# Designing a minibinder for HepA

The binder in this study covers a broad surface of the heterocyst differentiation ATP-binding protein HepA from Rhodobacterales. That surface is a set of strands rich in leucine and isoleucine, bordered by loops and helices that carry charged residues. The 66-residue minibinder pairs its N-terminal strand with the target's strands and rests its helices alongside.

Target sequence: MTEPDLRARLTLLPQRTALVAGSIRKNLALSRDDLDDTEAWAALQAAALDGVIRAKGGLDAPLGEAGAGLSGGEARRLALARALLRRPRVLLLDEPTEGLDPVTAARALHGIRAYLPDAAILTTSHRSAELGWADRVILLT

Starting binder: MNVYFSDKMEKLEKEDPEAFELLRAFVEYYFSKPPGERQAFIDANGPKGLGEAIFAKARKIIEENQ

Here is the predicted structure of the unmutated complex.
Amino acid sequence: MTEPDLRARLTLLPQRTALVAGSIRKNLALSRDDLDDTEAWAALQAAALDGVIRAKGGLDAPLGEAGAGLSGGEARRLALARALLRRPRVLLLDEPTEGLDPVTAARALHGIRAYLPDAAILTTSHRSAELGWADRVILLT
Amino acid sequence: MNVYFSDKMEKLEKEDPEAFELLRAFVEYYFSKPPGERQAFIDANGPKGLGEAIFAKARKIIEENQ
């Protein structure tokens, strides 16, 4: 993979990501011009959010400005699903499980690897209990 | 803060060590910052052109560390 290819195929999920008013579908479609429902639900499942979205009425459930209608953790997982739909070759995740219960965090980390099996994935965390997910750990100074 | 890698990161390093070193330089810079400063970088440089901004910053970091 060359640097120009990496630039085009790199996605960084920051701690706070803008969501747009409209619907769950509208937000997911920002990453894909040709989004179909099967892909949308697969990305939501990978982010451990599919159950929440079904309970709210599915992909056409309304969403307010800045993700109003979702908790902070739910909004963040919607942004994660949107990032996964870009199908990057390199994915950088800034504390993607912060604020999640351990079961949901484990589901999301497993789901990310399963959804992007060929991507180089880097994630950060202050929680050492998640070390079983990673193949390699580096401490930053 | 711990940084956790998938095994595909090692494949990237082997295939393009120069691009990997740029990525490493950015990761060390970005994730060493407090959350507000990390978000400020995103707000100033994205969403359009964020990849380009990332590699430009990485090059500058490497040049300053020589």
């Amino acid at each position: 993979m060359t640097e120009p290819d990496l630039r085009a195929r790199l996605t960084l999920l920051p701690q706070r990501t803008a969501l747009v008013a409209g619907s769950i579908r509208k937000n997911l479609a920002l990453s894909r011009d040709d989004l179909d429902d099967t892909e949308a639900w697969a990305a939501l499942q990978a982010a451990a959010l599919d159950g929440v979205i079904r309970a709210k009425g599915g992909l056409d459930a309304p969403l307010g400005e800045a993700g109003a209608g979702l908790s902070g953790g739910e909004a963040r997982r919607l942004a994660l699903a949107r990032a996964l739909l870009r199908r990057p070759r390199v994915l950088l995740l800034d504390e993607p499980t912060e604020g999640l219960d351990p079961v949901t965090a484990a589901r999301a980390l497993h789901g990310i690897r399963a959804y992007l099996p060929d991507a180089a994935i880097l994630t950060t965390s202050h929680r050492s209990a998640e070390l079983g997910w990673a193949d390699r750990v580096i401490l930053l100074t | 803060m711990n940084v956790y890698f998938s095994d595909k990161m090692e494949k990237l390093e082997k295939e393009d060590p120069e691009a990997f070193e740029l990525l490493r330089a950015f990761v060390e810079y970005y994730f060493s910052k407090p959350p507000g400063e990390r978000q400020a970088f995103i707000d100033a440089n994205g969403p359009k052109g964020l990849g380009e901004a990332i590699f430009a910053k990485a090059r500058k970091i490497i040049e300053e560390n020589q």

All structures and binding effects here are computed, and none has been measured. Each variant adds mutations to the best binder so far, called the reference, which is initially the starting design.

1. The S6→Y + I42→F variant is predicted to perform worse against the target than the reference. Binder S6 hydrogen-bonds to the backbone of target A119 and I121, whereas tyrosine loses those bonds and rests against target R113 and I121. Position 42 touches target L12 and P14 either way. The lost bonds are the likelier cause, though neither mutation is tested alone.

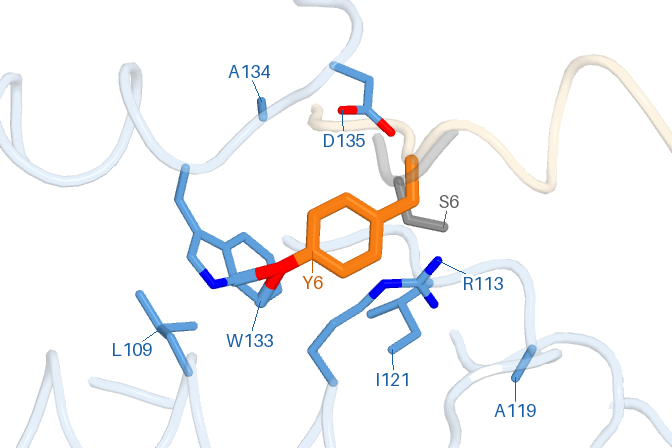
S6→Y near target R113, A119 and I121, with the old side chain gray, the new one orange and target residues blue. Here and below, any dashes link polar atoms that lie close in one sampled model; the discussion ignores those that don't recur across predictions.

2. In the calculations, R24→G + V27→I appears neutral, so the reference stays. Glycine removes a positive charge near target R136, and isoleucine keeps valine's contacts with target L92 and L122. Any relief from repulsion may be offset by glycine's tendency to destabilize a helix.

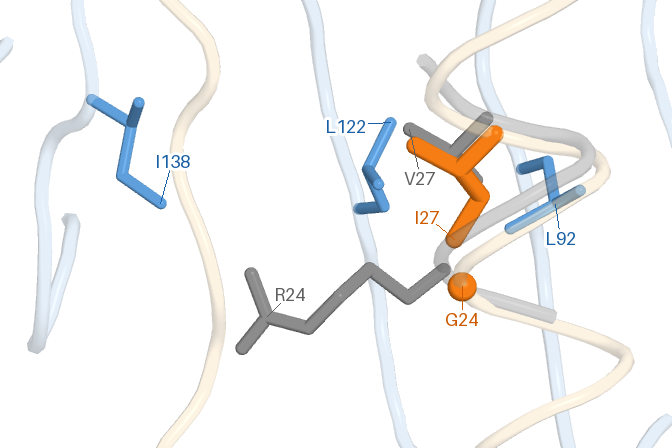
V27→I and R24→G with target L92, L122 and I138.

3. With V3→Q + Y30→K, the binder is expected to bind far less tightly. In the reference, V3 on the binder's strand sits against target L122 and L140, and Y30 in its second helix meets target L12. The variant cannot be placed reliably, so its contacts are unknown. Putting strongly polar groups against these leucines is a plausible cost at either site.

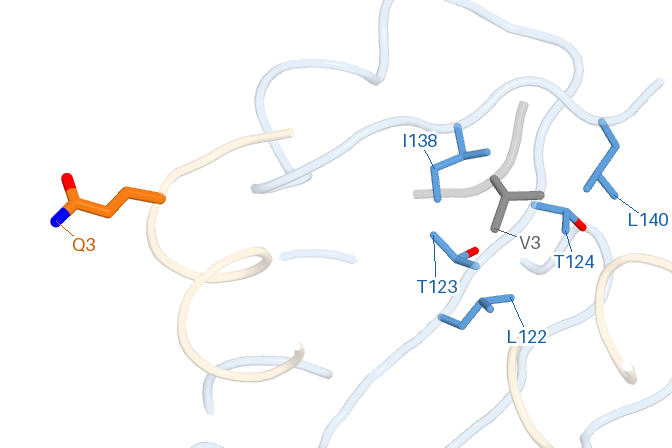
V3→Q near target L122, I138 and L140, with the variant overlaid on the reference's pose.

4. N2→Y + F5→M is predicted to enhance affinity, and this variant becomes the reference. Tyrosine keeps asparagine's backbone bond to target S125 and its contact with L139, while also reaching target H126, R127, S128 and V137. Methionine preserves phenylalanine's backbone bonds and its contacts with target L122, R136 and I138. The ring's wider coverage of the target loop may explain the gain, but methionine could contribute too.

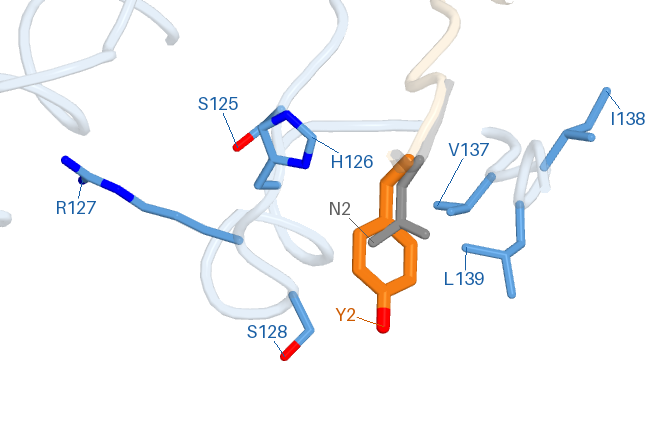
N2→Y beside target S125, H126, R127, S128 and L139.

5. With Y2→P + V3→S, the modelled complex seems more loosely bound. Proline, which has no backbone NH and suits strands poorly, loses the bond to target S125 and the ring's contacts with target H126 through S128. Serine retains valine's partners but puts a hydroxyl among hydrophobic side chains. Either could weaken the strand's hold.

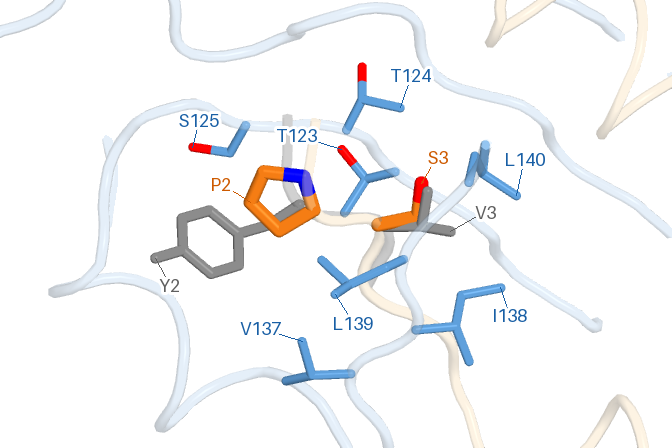
Y2→P and V3→S with target S125, I138 and L140.

6. The V3→I + E13→D + F55→S variant is predicted to perform on par with the reference and is not kept. Isoleucine matches valine's contacts, and position 13 gives up only a glancing touch on target R136. In the binder's last helix, F55 lies across target E3, L6, R7 and L10; serine loses the leucines but still meets R7 and hydrogen-bonds to E3. The ring therefore looks dispensable, at least in this combination.

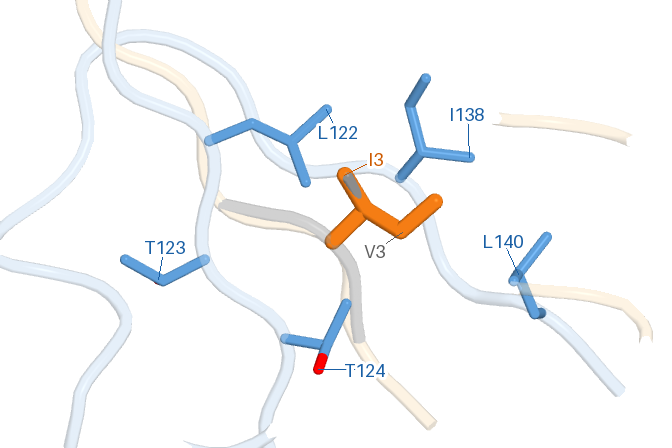
V3→I beside target L122, I138 and L140.

7. In the calculations, V3→I + S6→N + K14→R appears to boost binding, and all three mutations carry forward. Asparagine, in the loop after the binder's strand, keeps serine's hydrogen bonds to target A119 and I121 and also nestles against A120 and I121. Position 3 keeps the same partners, and position 14 has no lasting target contact before or after. A snugger loop is a reasonable explanation, although no variant isolates it.

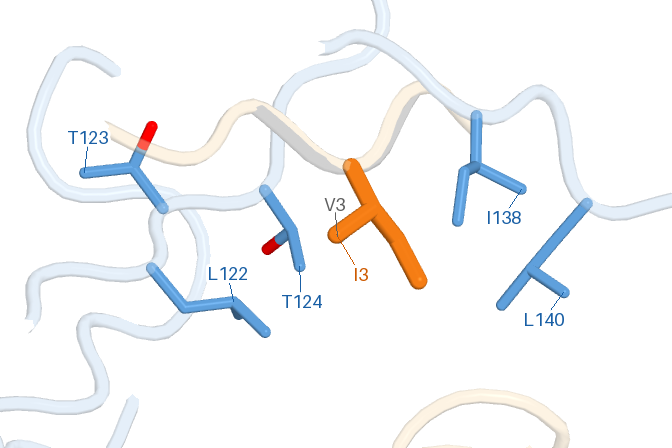
V3→I with target L122, T124, I138 and L140.

8. With M9→A + Y30→L, the binder is expected to bind much less tightly. Alanine, in the first helix, still touches target A120 and L122 but offers less hydrophobic bulk. In this reference, binder Y30 rests on target L12 and hydrogen-bonds to target D94; leucine loses the bond and only grazes L12. Both mutations may leave the interface underfilled.

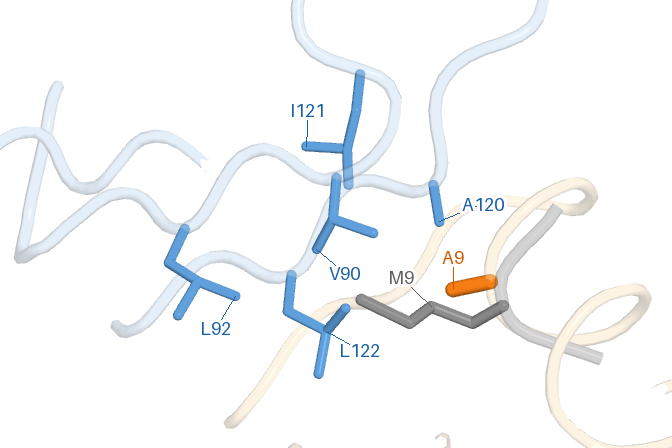
M9→A near target V90, L92, A120 and L122.

9. N6→F + D7→F + K8→Y is predicted to reduce affinity sharply. Position 6 loses its hydrogen bonds to target A119 and I121, and position 7 loses its backbone bond to target D135. Position 8 leaves target D118, A119 and A120 for R113. Even binder Y2 loses its bond to target S125, suggesting that three consecutive rings disturb the seating of the strand.

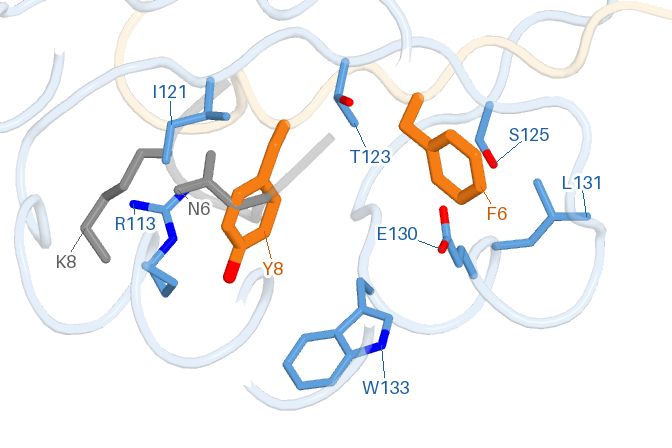
N6→F and K8→Y near target R113, I121 and W133, with the old binder overlaid on the new pose.

10. With L12→V + L50→Y, the modelled complex seems less firmly held. Binder position 12 only skims the target with either side chain. In the last helix, binder L50 sits against target L12, a contact that tyrosine hardly makes, and binder F55 loses target L10. Poorer packing of that helix may be responsible, but new contacts appear elsewhere, so the explanation is uncertain.

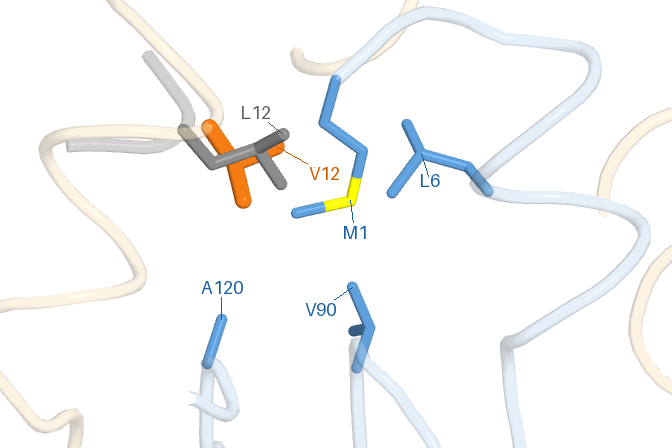
Binder L12→V with target M1, L6, V90 and A120.

11. The Y4→W + R59→D variant is predicted to perform worse than the reference. Binder Y4 lies among target S125, E130, L131, W133, A134 and V137 and hydrogen-bonds to the backbone of target R127. Tryptophan keeps the strand pairing and reaches target L109, but loses the R127 bond and much of that surrounding contact. Position 59 swaps a salt bridge with target E3 for one with R7, which makes the lost tyrosine the stronger suspect.

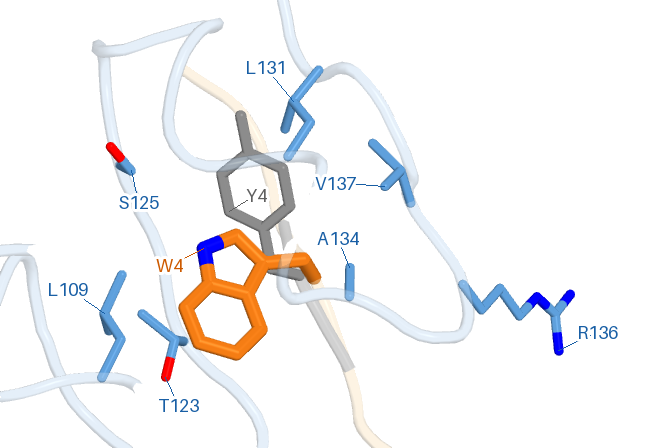
Y4→W among target L109, T123, L131, A134 and V137.

12. In the calculations, M9→V + R38→Y appears to compromise binding severely. R38, in the binder's third helix, forms salt bridges with target D94 and E95, while the uncharged tyrosine finds no stable partner. Valine keeps methionine's contact with target A120 but no longer reaches L122. Both the missing charge and the shorter side chain could matter.

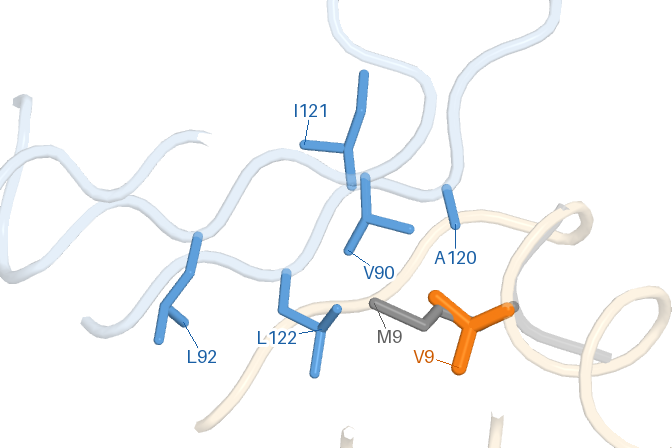
M9→V near target L92, A120 and L122.

13. With R24→L + E28→L, the binder is expected to bind more tightly, making this the new reference. Neither charged residue in the second helix holds a steady target contact in the preceding design. Both leucines lightly brush target I138, and the one at position 28 also brushes L140. Elsewhere, binder D7 gains a salt bridge with target R113. Leucine may suit this hydrophobic edge and support the helix, but such faint contacts do not fully explain the gain.

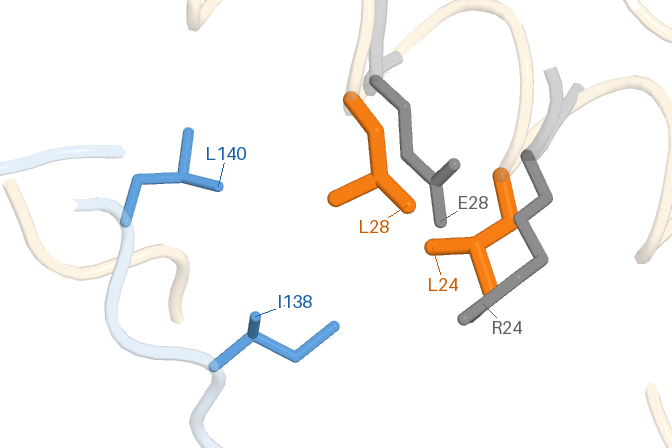
E28→L and R24→L with target I138 and L140.

14. Y2→P + M5→Y + R38→T is predicted to lower affinity greatly. Proline again loses the bond to target S125 and the adjoining loop contacts. Threonine touches target P14 but gives up the salt bridges to D94 and E95. Tyrosine at position 5 keeps methionine's contacts and adds a hydrogen bond to target R136, so the other two mutations more probably account for the drop.

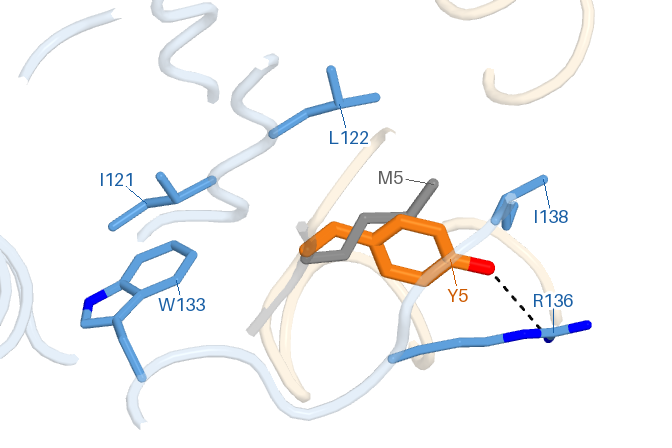
M5→Y beside target L122, R136 and I138.

15. With M1→R + F55→I, the modelled complex seems about as tightly bound, and the reference stays. Binder M1 lies against target E95, T124 and H126. Arginine makes salt bridges to target D94 and E95 and a hydrogen bond to T124, but binder R38 loses its own bridge to E95, so the arginines may compete. Isoleucine keeps phenylalanine's partners except target L10.

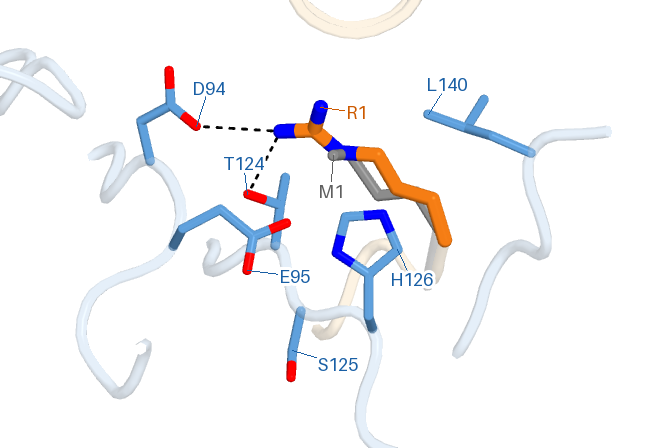
Binder M1→R with target D94, E95, T124 and H126.

16. The I3→F + Y4→E + D16→E variant is predicted to fare worse against the target than the reference. Phenylalanine trades target L122 for T124, and binder F31 also loses L122. Glutamate at position 4 hydrogen-bonds to target T123 and W133 but gives up the R127 bond and much of tyrosine's packing. Position 16, in a loop, goes from skimming the target's N-terminus to resting on its M1. The strand mutations seem the likelier cause.

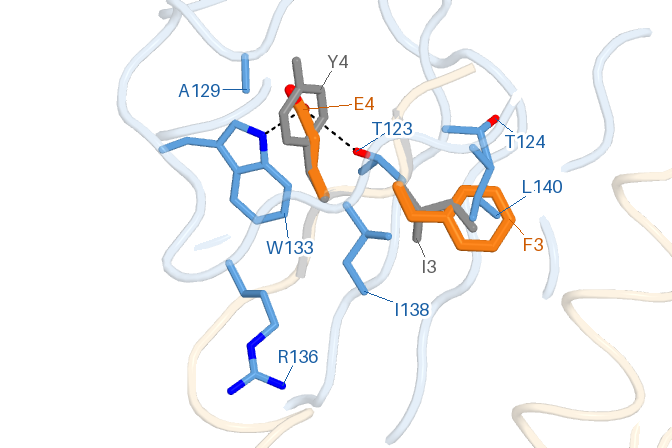
Y4→E and I3→F with target T123, T124, W133 and L140.

The best design overall is variant 13, which is predicted to bind far better than the start and has a confidently modelled interface. It carries N2→Y + V3→I + F5→M + S6→N + K14→R + R24→L + E28→L.

Final binder: MYIYMNDKMEKLEREDPEAFELLLAFVLYYFSKPPGERQAFIDANGPKGLGEAIFAKARKIIEENQ

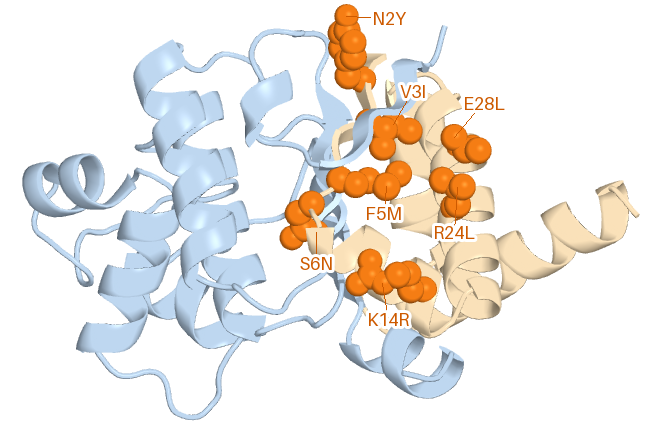
The whole final complex, with the target pale blue, the binder pale orange and side chains that differ from the start as orange spheres.

What does HepA want from a binder? Because the mutations come in groups, preferences at single positions are inferences. Above all, the predictions favor an N-terminal strand with its backbone pairing intact. That strand does best with tyrosine at position 2 to cover the target's H126 to S128 loop, valine or isoleucine at 3 against target L122 and L140, and tyrosine at 4 for both packing and a hydrogen bond. Methionine serves at 5, followed by a small hydrogen-bonding residue such as asparagine at 6.

In the binder's helices, the predictions favor methionine at 9 reaching target L122, tyrosine at 30 on target L12, arginine at 38 facing target D94 and E95, and leucines at 24 and 28. Position 55 looks more tolerant. Variants are predicted to suffer when they include proline at 2, polar residues at 3, tryptophan or glutamate at 4, aromatic rings at 6, shorter side chains at 9, or the loss of tyrosine at 30 or the positive charge at 38.